# Mutating a helical minibinder against the repressor CopY

The starting design was a 63-residue minibinder that laid two helices against CopY, a bacterial transcriptional repressor. All structures and binding effects described here were computed, not measured.

Target sequence: MARQRSDERPKSRARTLPEKPLSPSEWRVMQACWKLGRTTIRDILLDIADRAPAMSYTTVHMLLSRIVEKGYLALEQDRGNNYYTAAVERESIVRLAAEDFVDNILAGEPKNLEILDEVLAARKAKRPRRRKSS

Starting binder: MNMTKKEKKEAIEELISIITTNLIVIYSILDRKPLSKYSIESVKDMLEEIDDSIELIKEIIKS

A model of the two together, with the target as the first chain:
Amino acid sequence: MARQRSDERPKSRARTLPEKPLSPSEWRVMQACWKLGRTTIRDILLDIADRAPAMSYTTVHMLLSRIVEKGYLALEQDRGNNYYTAAVERESIVRLAAEDFVDNILAGEPKNLEILDEVLAARKAKRPRRRKSS
Amino acid sequence: MNMTKKEKKEAIEELISIITTNLIVIYSILDRKPLSKYSIESVKDMLEEIDDSIELIKEIIKS
């Protein structure tokens, strides 16, 4: 079996996926971080305010501290400034949550996997109607 | 550093909203059975965020 993995892209920031999931409020902050790249709390505040109800500096600072502790962000201090960079790709977190669901809720049982397939097929059938442009 | 009364009220309201949202999600998770390891860790984490939010509210009130 010749499965070639020619990907040499190092996963540079965090090699260990976090065990703790992101909370709803933390997801809002992380969406800004994934969009902005290496960024500051000021740019994060502006991005959140542009898309959703604004958050105070105090609240975002608390959430950033939690997210860094969990391992989703890397914090770099440079000349008195705090810079935040995503340490985990969003897709990796989604994959981890999905794998946990399959392994623990569905227990890998073929019957349960058939149910999942039916649910996913139903959702795919509803999507194509939005992409049709005349 | 020094927050106005309006800024304090808004920050507290935000933190209350975080607490409320986490409690609703926790309740929803606990209503589902069985509980997975992932769900249990999610509940623990959201409880910790509630604790952090409460402590921050206390700090704002004292400031």
């Amino acid at each position: 079996m010749a499965r070639q993995r020619s990907d040499e892209r190092p996963k540079s920031r965090a090699r260990t996926l976090p065990e703790k999931p992101l909370s709803p409020s933390e997801w809002r902050v992380m969406q800004a971080c994934w969009k902005l790249g290496r960024t500051t709390i000021r740019d994060i505040l502006l991005d959140i305010a542009d898309r959703a109800p604004a958050m105070s500096y105090t609240t975002v600072h608390m959430l950033l501290s939690r997210i860094v502790e969990k391992g989703y962000l890397a914090l770099e201090q440079d000349r008195g400034n705090n810079y935040y960079t995503a340490a985990v790709e969003r897709e990796s977190i989604v994959r981890l949550a999905a794998e946990d669901f399959v392994d623990n809720i569905l227990a890998g049982e073929p019957k349960n996997l058939e149910i999942l397939d039916e649910v996913l097929a139903a959702r795919k059938a509803k999507r194509p109607r939005r992409r049709k442009s005349s | 550093m020094n927050m106005t009364k309006k800024e304090k009220k808004e920050a507290i309201e935000e933190l209350i909203s975080i607490i409320t949202t986490n409690l609703i999600v926790i309740y929803s998770i606990l209503d589902r059975k069985p509980l997975s390891k992932y769900s249990i860790e999610s509940v623990k984490d959201m409880l910790e965020e509630i604790d952090d939010s409460i402590e921050l509210i206390k700090e704002i009130i004292k400031s």

On the binder's first helix, E14 hydrogen-bonded to target S56 and T59, while I18 and T21 rested on target S25 and P24, respectively. On the second helix, Y38 sat against target P21, A97 and D100, and L56 covered target T58 and M62. Between them ran the binder's acidic D45, E48, E49 and D52, facing a basic patch formed by target K20, R66 and K70.

Each mutant was built from, and compared with, the best design so far, called the reference.

## 1. E14K + P34L

With E14K + P34L, predicted binding was much weaker. Binder E14 had touched target M55 and hydrogen-bonded to target T59 and to both the side chain and backbone of S56, whereas binder P34, in the loop, had no stable contact. The mutant could not be placed reliably. Lysine cannot accept hydrogen bonds, making it the likelier cause, although this pair did not separate the mutations.

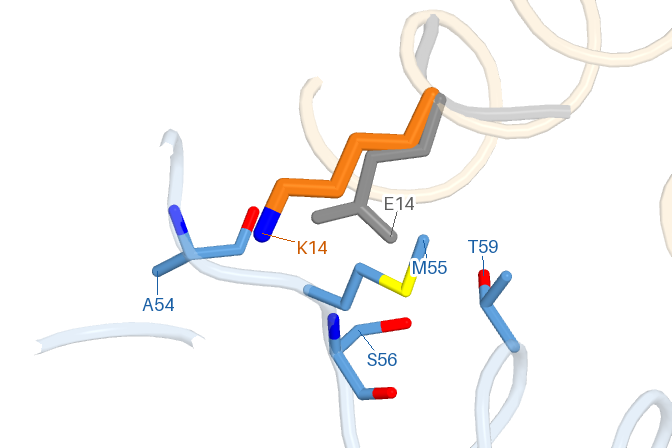
E14K overlaid on the reference pose, with the old side chain gray, the new one orange, and target A54, M55, S56 and T59 blue. Dashes in these pictures mark polar contacts in a single prediction; a bond that most other predictions lack is treated as absent in the text.

## 2. L56Y

L56Y scored below the reference. Near the end of helix 2, tyrosine lay against target T58 and M62 as leucine had, and binder L15 gained a contact with M62. The contacts alone did not explain the drop; perhaps the ring fitted this surface less well.

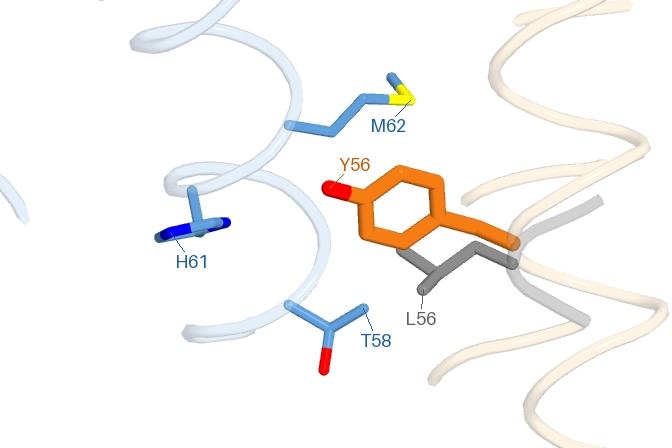
L56Y beside target T58, H61 and M62.

## 3. I18H

The predicted effect of I18H was negative. This helix 1 position exchanged target S25 for T59. Binder M46 and E49 gained contacts, including a salt bridge from E49 to target R66, but binder T21 left target P24, and binder E14 lost target M55 and its bond to the S56 backbone. The polar ring may have unseated helix 1.

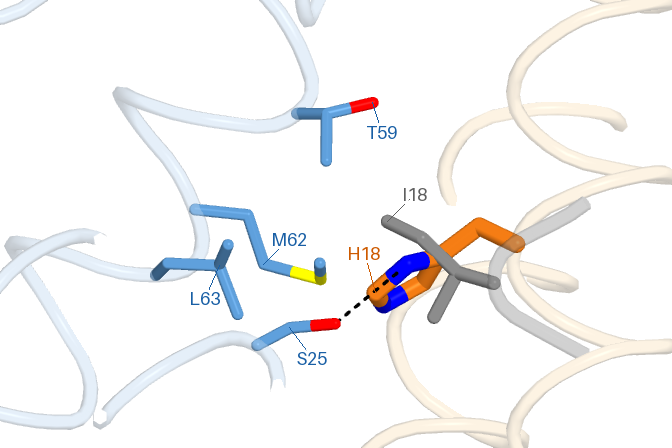
I18H with target S25, T59, M62 and L63.

## 4. M46G

Computed binding went down with M46G. The methionine had only grazed target S23 and P24, and glycine made no lasting contact. That light packing may have mattered, or glycine's flexibility may have destabilized the middle of helix 2.

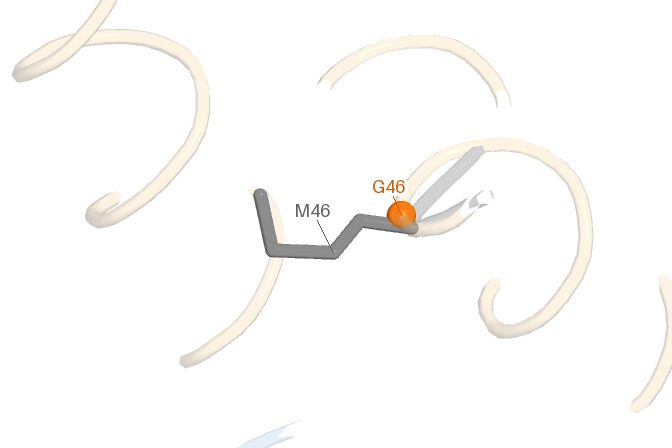
M46G, with the old binder overlaid on the new pose and no target residue close enough to draw.

## 5. E49F + D52K

E49F + D52K scored far below the reference. Binder E49 had hydrogen-bonded to target S23 and leaned on R66, while binder D52 had formed a salt bridge with that arginine and touched target M62. No dependable binding mode emerged for the mutant. Removing both acids and adding a positive charge probably suited the basic patch poorly.

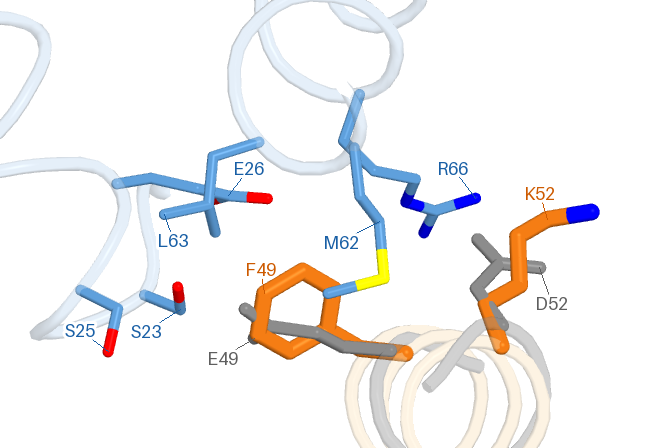
E49F + D52K with target S23, E26, M62 and R66.

## 6. E49K

E49K was expected to reduce affinity sharply. Binder E49 lay near the acidic target E26, so a charge reversal could look attractive, yet it left the binder's placement uncertain. Target R66 and K70 were also nearby, and their positive charge, along with the original bond to target S23, plausibly mattered more than relieving that repulsion.

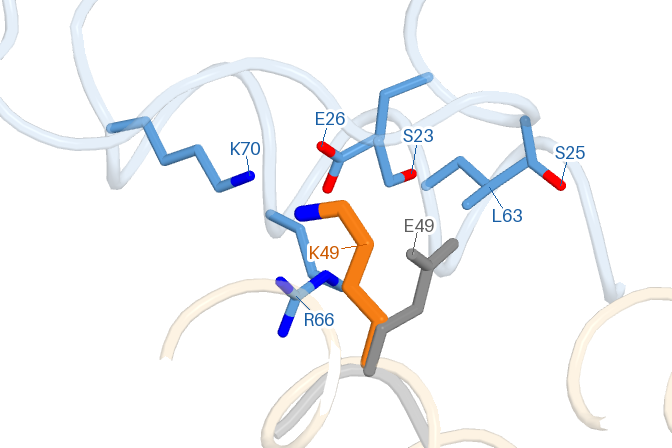
E49K overlaid on the reference pose, with target S23, E26, R66 and K70.

## 7. E14K

On its own, E14K had a strongly negative predicted effect. As with mutant 1, no trustworthy complex was obtained, so P34L was not needed for that loss. The hydroxyls of target S56 and T59 and the S56 backbone seemed to call for a hydrogen-bond acceptor.

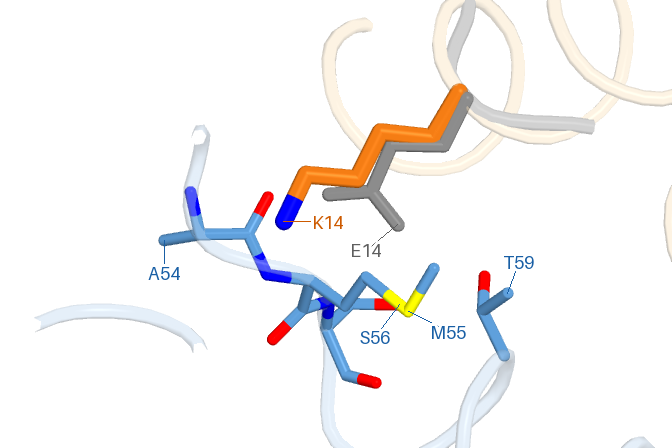
E14K overlaid on the reference pose, near target A54, M55, S56 and T59.

## 8. A11G + S36D

Computed binding went down steeply for A11G + S36D. Binder A11 had brushed target S56 and T59, and binder S36, in the loop, had brushed target D100 and N104. The mutant's contacts could not be assigned reliably. Glycine may have loosened helix 1, aspartate may have repelled target D100, or both.

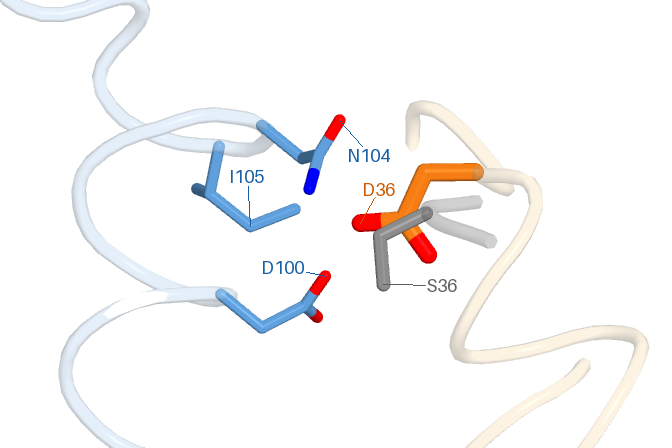
S36D overlaid on the reference pose, with target D100, N104 and I105.

## 9. I18S

I18S made predicted binding far weaker. Isoleucine had rested on target S25, and with serine the binder had no well-defined position. Together with I18H, this suggested that the site favored aliphatic bulk, which neither polar replacement supplied.

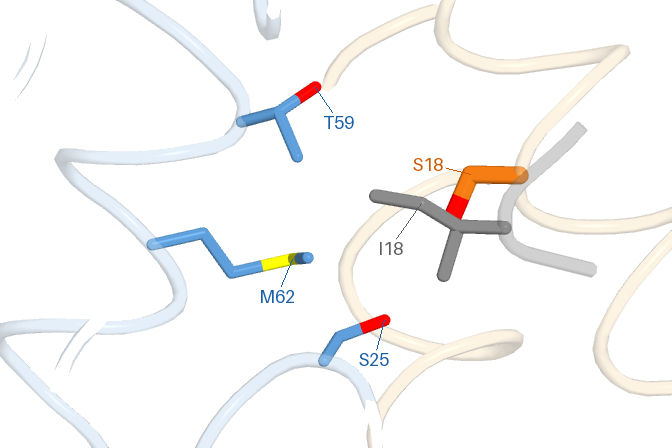
I18S near target S25, T59 and M62.

## 10. E14D + D45S

The predicted effect of E14D + D45S was positive. Binder D14 kept a carboxylate on a shorter arm, retaining target M55 and the bonds to S56, while its bond to target T59 became a packing contact. Binder S45 still bonded through its backbone to target R66, swapped the salt bridges to target R66 and K70 for a hydrogen bond to K70, and no longer put a negative charge beside target E26. Binder I18 also reached target L63.

Less repulsion or a less flexible acid could explain the gain, but neither mutation was tested alone. Both were carried into the new reference.

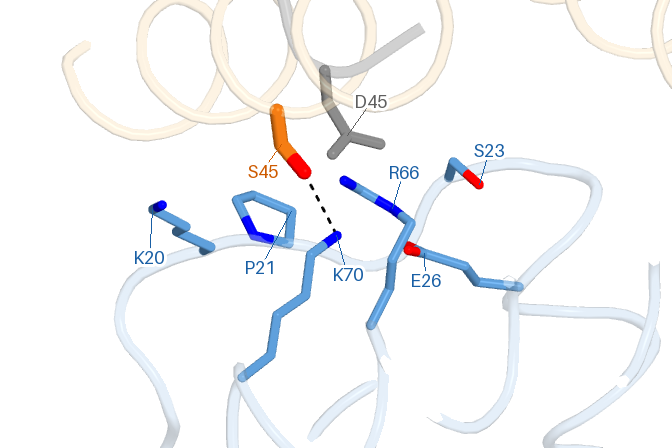
D45S among target K20, P21, S23, E26, R66 and K70.

## 11. S36H + E48K

S36H + E48K scored far below the new reference. Binder S36 had been in slight contact with target D100, and binder E48 had formed a salt bridge with target K20. The mutant could not be positioned with confidence. Lysine would turn that attraction into repulsion, though histidine might also have crowded the loop.

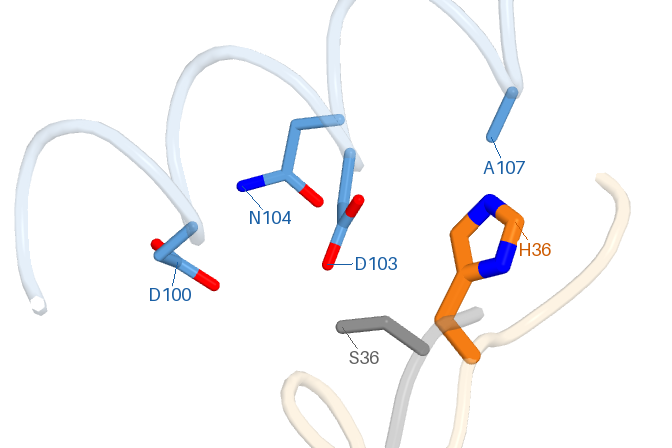
S36H near target D100, D103, N104 and A107.

## 12. L15Q + L56K

For L15Q + L56K, predicted binding was much weaker. Binder L15 had skimmed target T59 and M62, and binder L56 had covered target T58 and M62; no reliable arrangement replaced them. Making both leucines polar probably removed the hydrophobic surroundings of that methionine, though their separate contributions were unresolved.

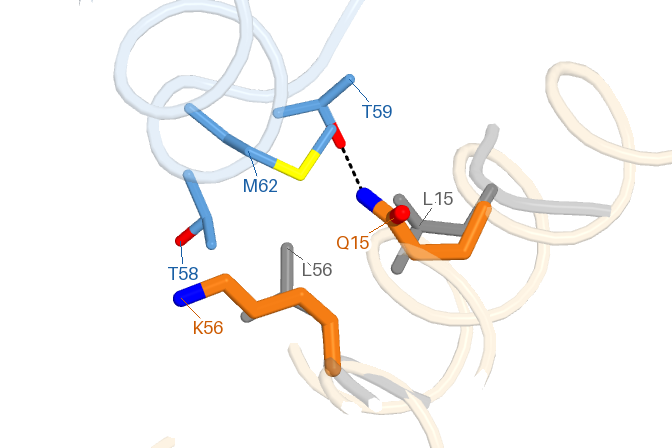
L15Q + L56K with target T58, T59 and M62.

## 13. K33V + D52W

K33V + D52W was expected to reduce affinity. In the binder loop, valine lost lysine's marginal contact with target A107. Tryptophan gave up the salt bridge to target R66 and only grazed that residue and M62. Binder S45 and E49 also lost contacts with R66, and binder R32 left target N104, although binder D14 gained a bond to target T59. Disruption around target R66 seemed the likeliest cause, but K33V could have contributed.

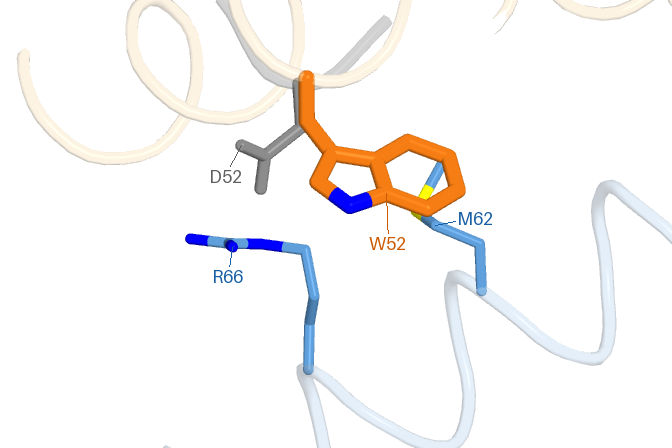
D52W beside target M62 and R66.

## 14. S53M + L56F

S53M + L56F sent computed binding far down. Binder S53 had sat at the edge of target M62, next to binder L56 on target T58 and M62. The enlarged pair yielded no convincing complex. Crowding was a plausible reason, consistent with L56Y, though the phenylalanine was not tested alone.

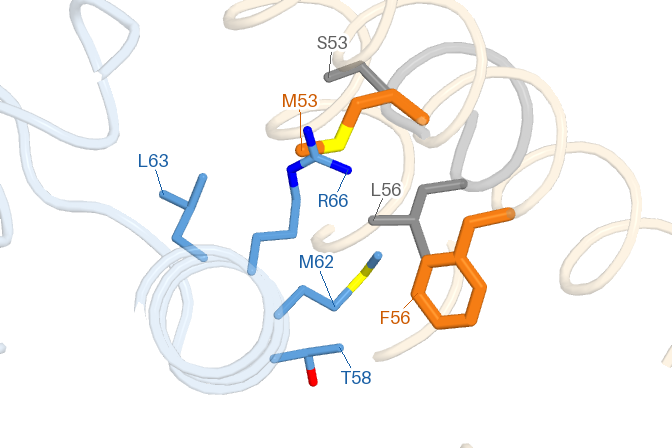
S53M + L56F with target T58, M62, L63 and R66.

## 15. T21E

Predicted binding was stronger with T21E. On helix 1, glutamate kept threonine's contact with target P24 and added a salt bridge to target R28. Its longer, charged side chain apparently gained enough from that arginine to outweigh the loss of binder R32's contact with target N104. T21E joined E14D + D45S in the reference.

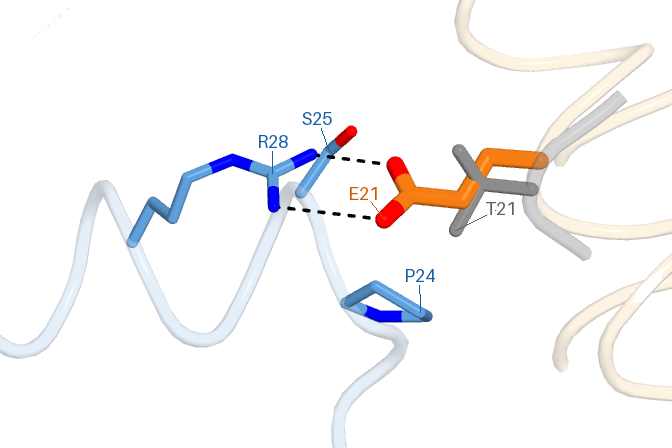
T21E with target P24, S25 and R28.

## 16. A11T

A11T was expected to enhance affinity. Alanine had scarcely reached target S56, T58 and T59, whereas threonine hydrogen-bonded to S56 and nestled against T58. One turn along helix 1, binder D14 also gained a bond to target T59. Threonine offers both a hydroxyl and a methyl group, which likely suited this serine- and threonine-rich patch. The mutation was kept in the reference.

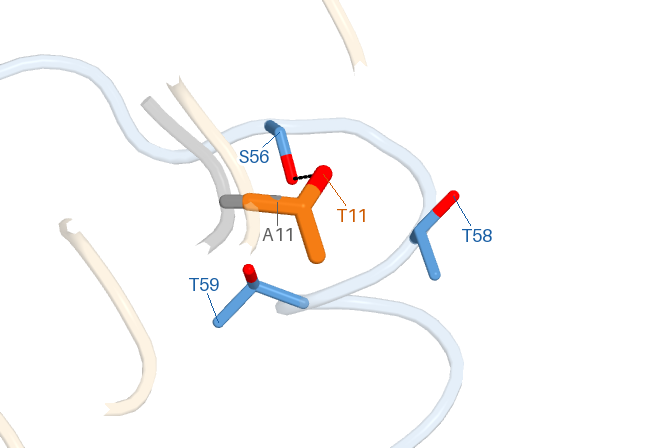
A11T beside target S56, T58 and T59.

## 17. D14L

The predicted effect of D14L was strongly negative. Leucine still touched target M55 but lost all of aspartate's hydrogen bonds to target S56 and T59. Binder I18 also left target L63, and binder S36 left target N104. Alongside E14K, this pointed to the carboxylate as the important feature at position 14.

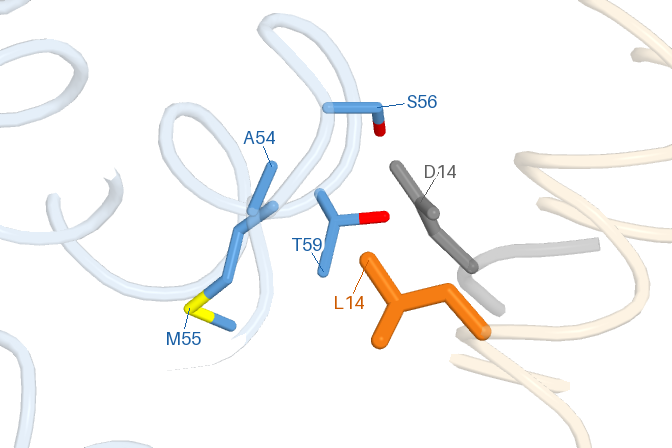
D14L with target A54, M55, S56 and T59.

## 18. K58E

K58E left computed binding essentially unchanged. Neither residue made a persistent target contact from this site late in helix 2, which probably explained why the charge reversal was tolerated. The reference kept K58.

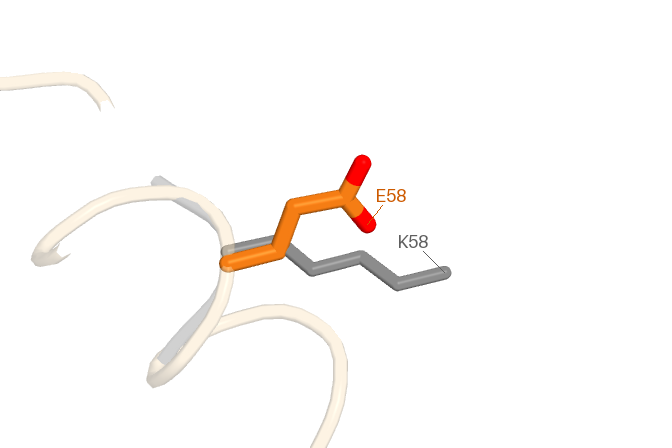
K58E, with no target residue close enough to draw.

## 19. E41N + K44E

E41N + K44E scored about level with the reference. On helix 2, N41 retained glutamate's contact with target P21 and added a hydrogen bond to the backbone of target E19, while binder position 44 stayed clear of the target. The new bond brought no evident net benefit, perhaps because water competes well for a loop backbone. Neither mutation was carried forward.

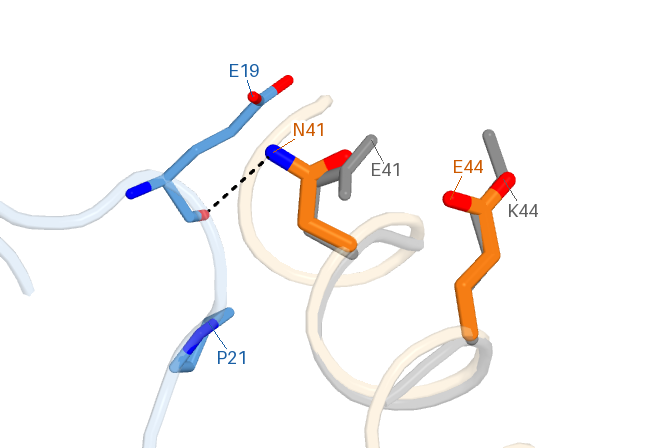
E41N + K44E with target E19 and P21.

## The final design

The best design was mutant 16, carrying A11T + E14D + T21E + D45S. Its predicted binding was far stronger than that of the starting design, and its interface was modelled with confidence.

Final binder: MNMTKKEKKETIEDLISIITENLIVIYSILDRKPLSKYSIESVKSMLEEIDDSIELIKEIIKS

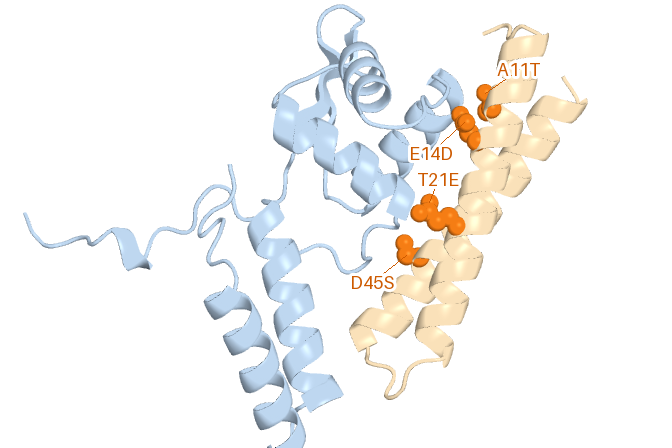
The final complex, with the target pale blue, the binder pale orange, and the side chains changed by A11T + E14D + T21E + D45S as orange spheres.

## What CopY wants from a binder

On binder helix 1, the predictions favored a carboxylate at position 14 to bond with target S56 and T59, supported by threonine at 11. They also favored isoleucine at 18, against target S25 and L63, and glutamate at 21, within reach of target R28.

On binder helix 2, they favored keeping the acids at 48, 49 and 52 opposite target K20, S23 and R66. Serine at 45, near target E26, was favored together with aspartate at 14. Methionine at 46 and leucines at 15 and 56 supplied nonpolar packing, the leucines around target M62. Binder Y38 lay against target P21, L96, A97 and D100, but was never varied.

The predictions argued against lysine at binder position 14 or 49, leucine at 14, polar residues at 18, glycine at 46 and tyrosine at 56. Replacing binder S36, E48 or D52 also looked risky, though that evidence came only from paired mutations. Overall, the favored binder offered acids to CopY's basic residues, hydrogen-bond partners to its hydroxyls and aliphatic side chains to its nonpolar surface.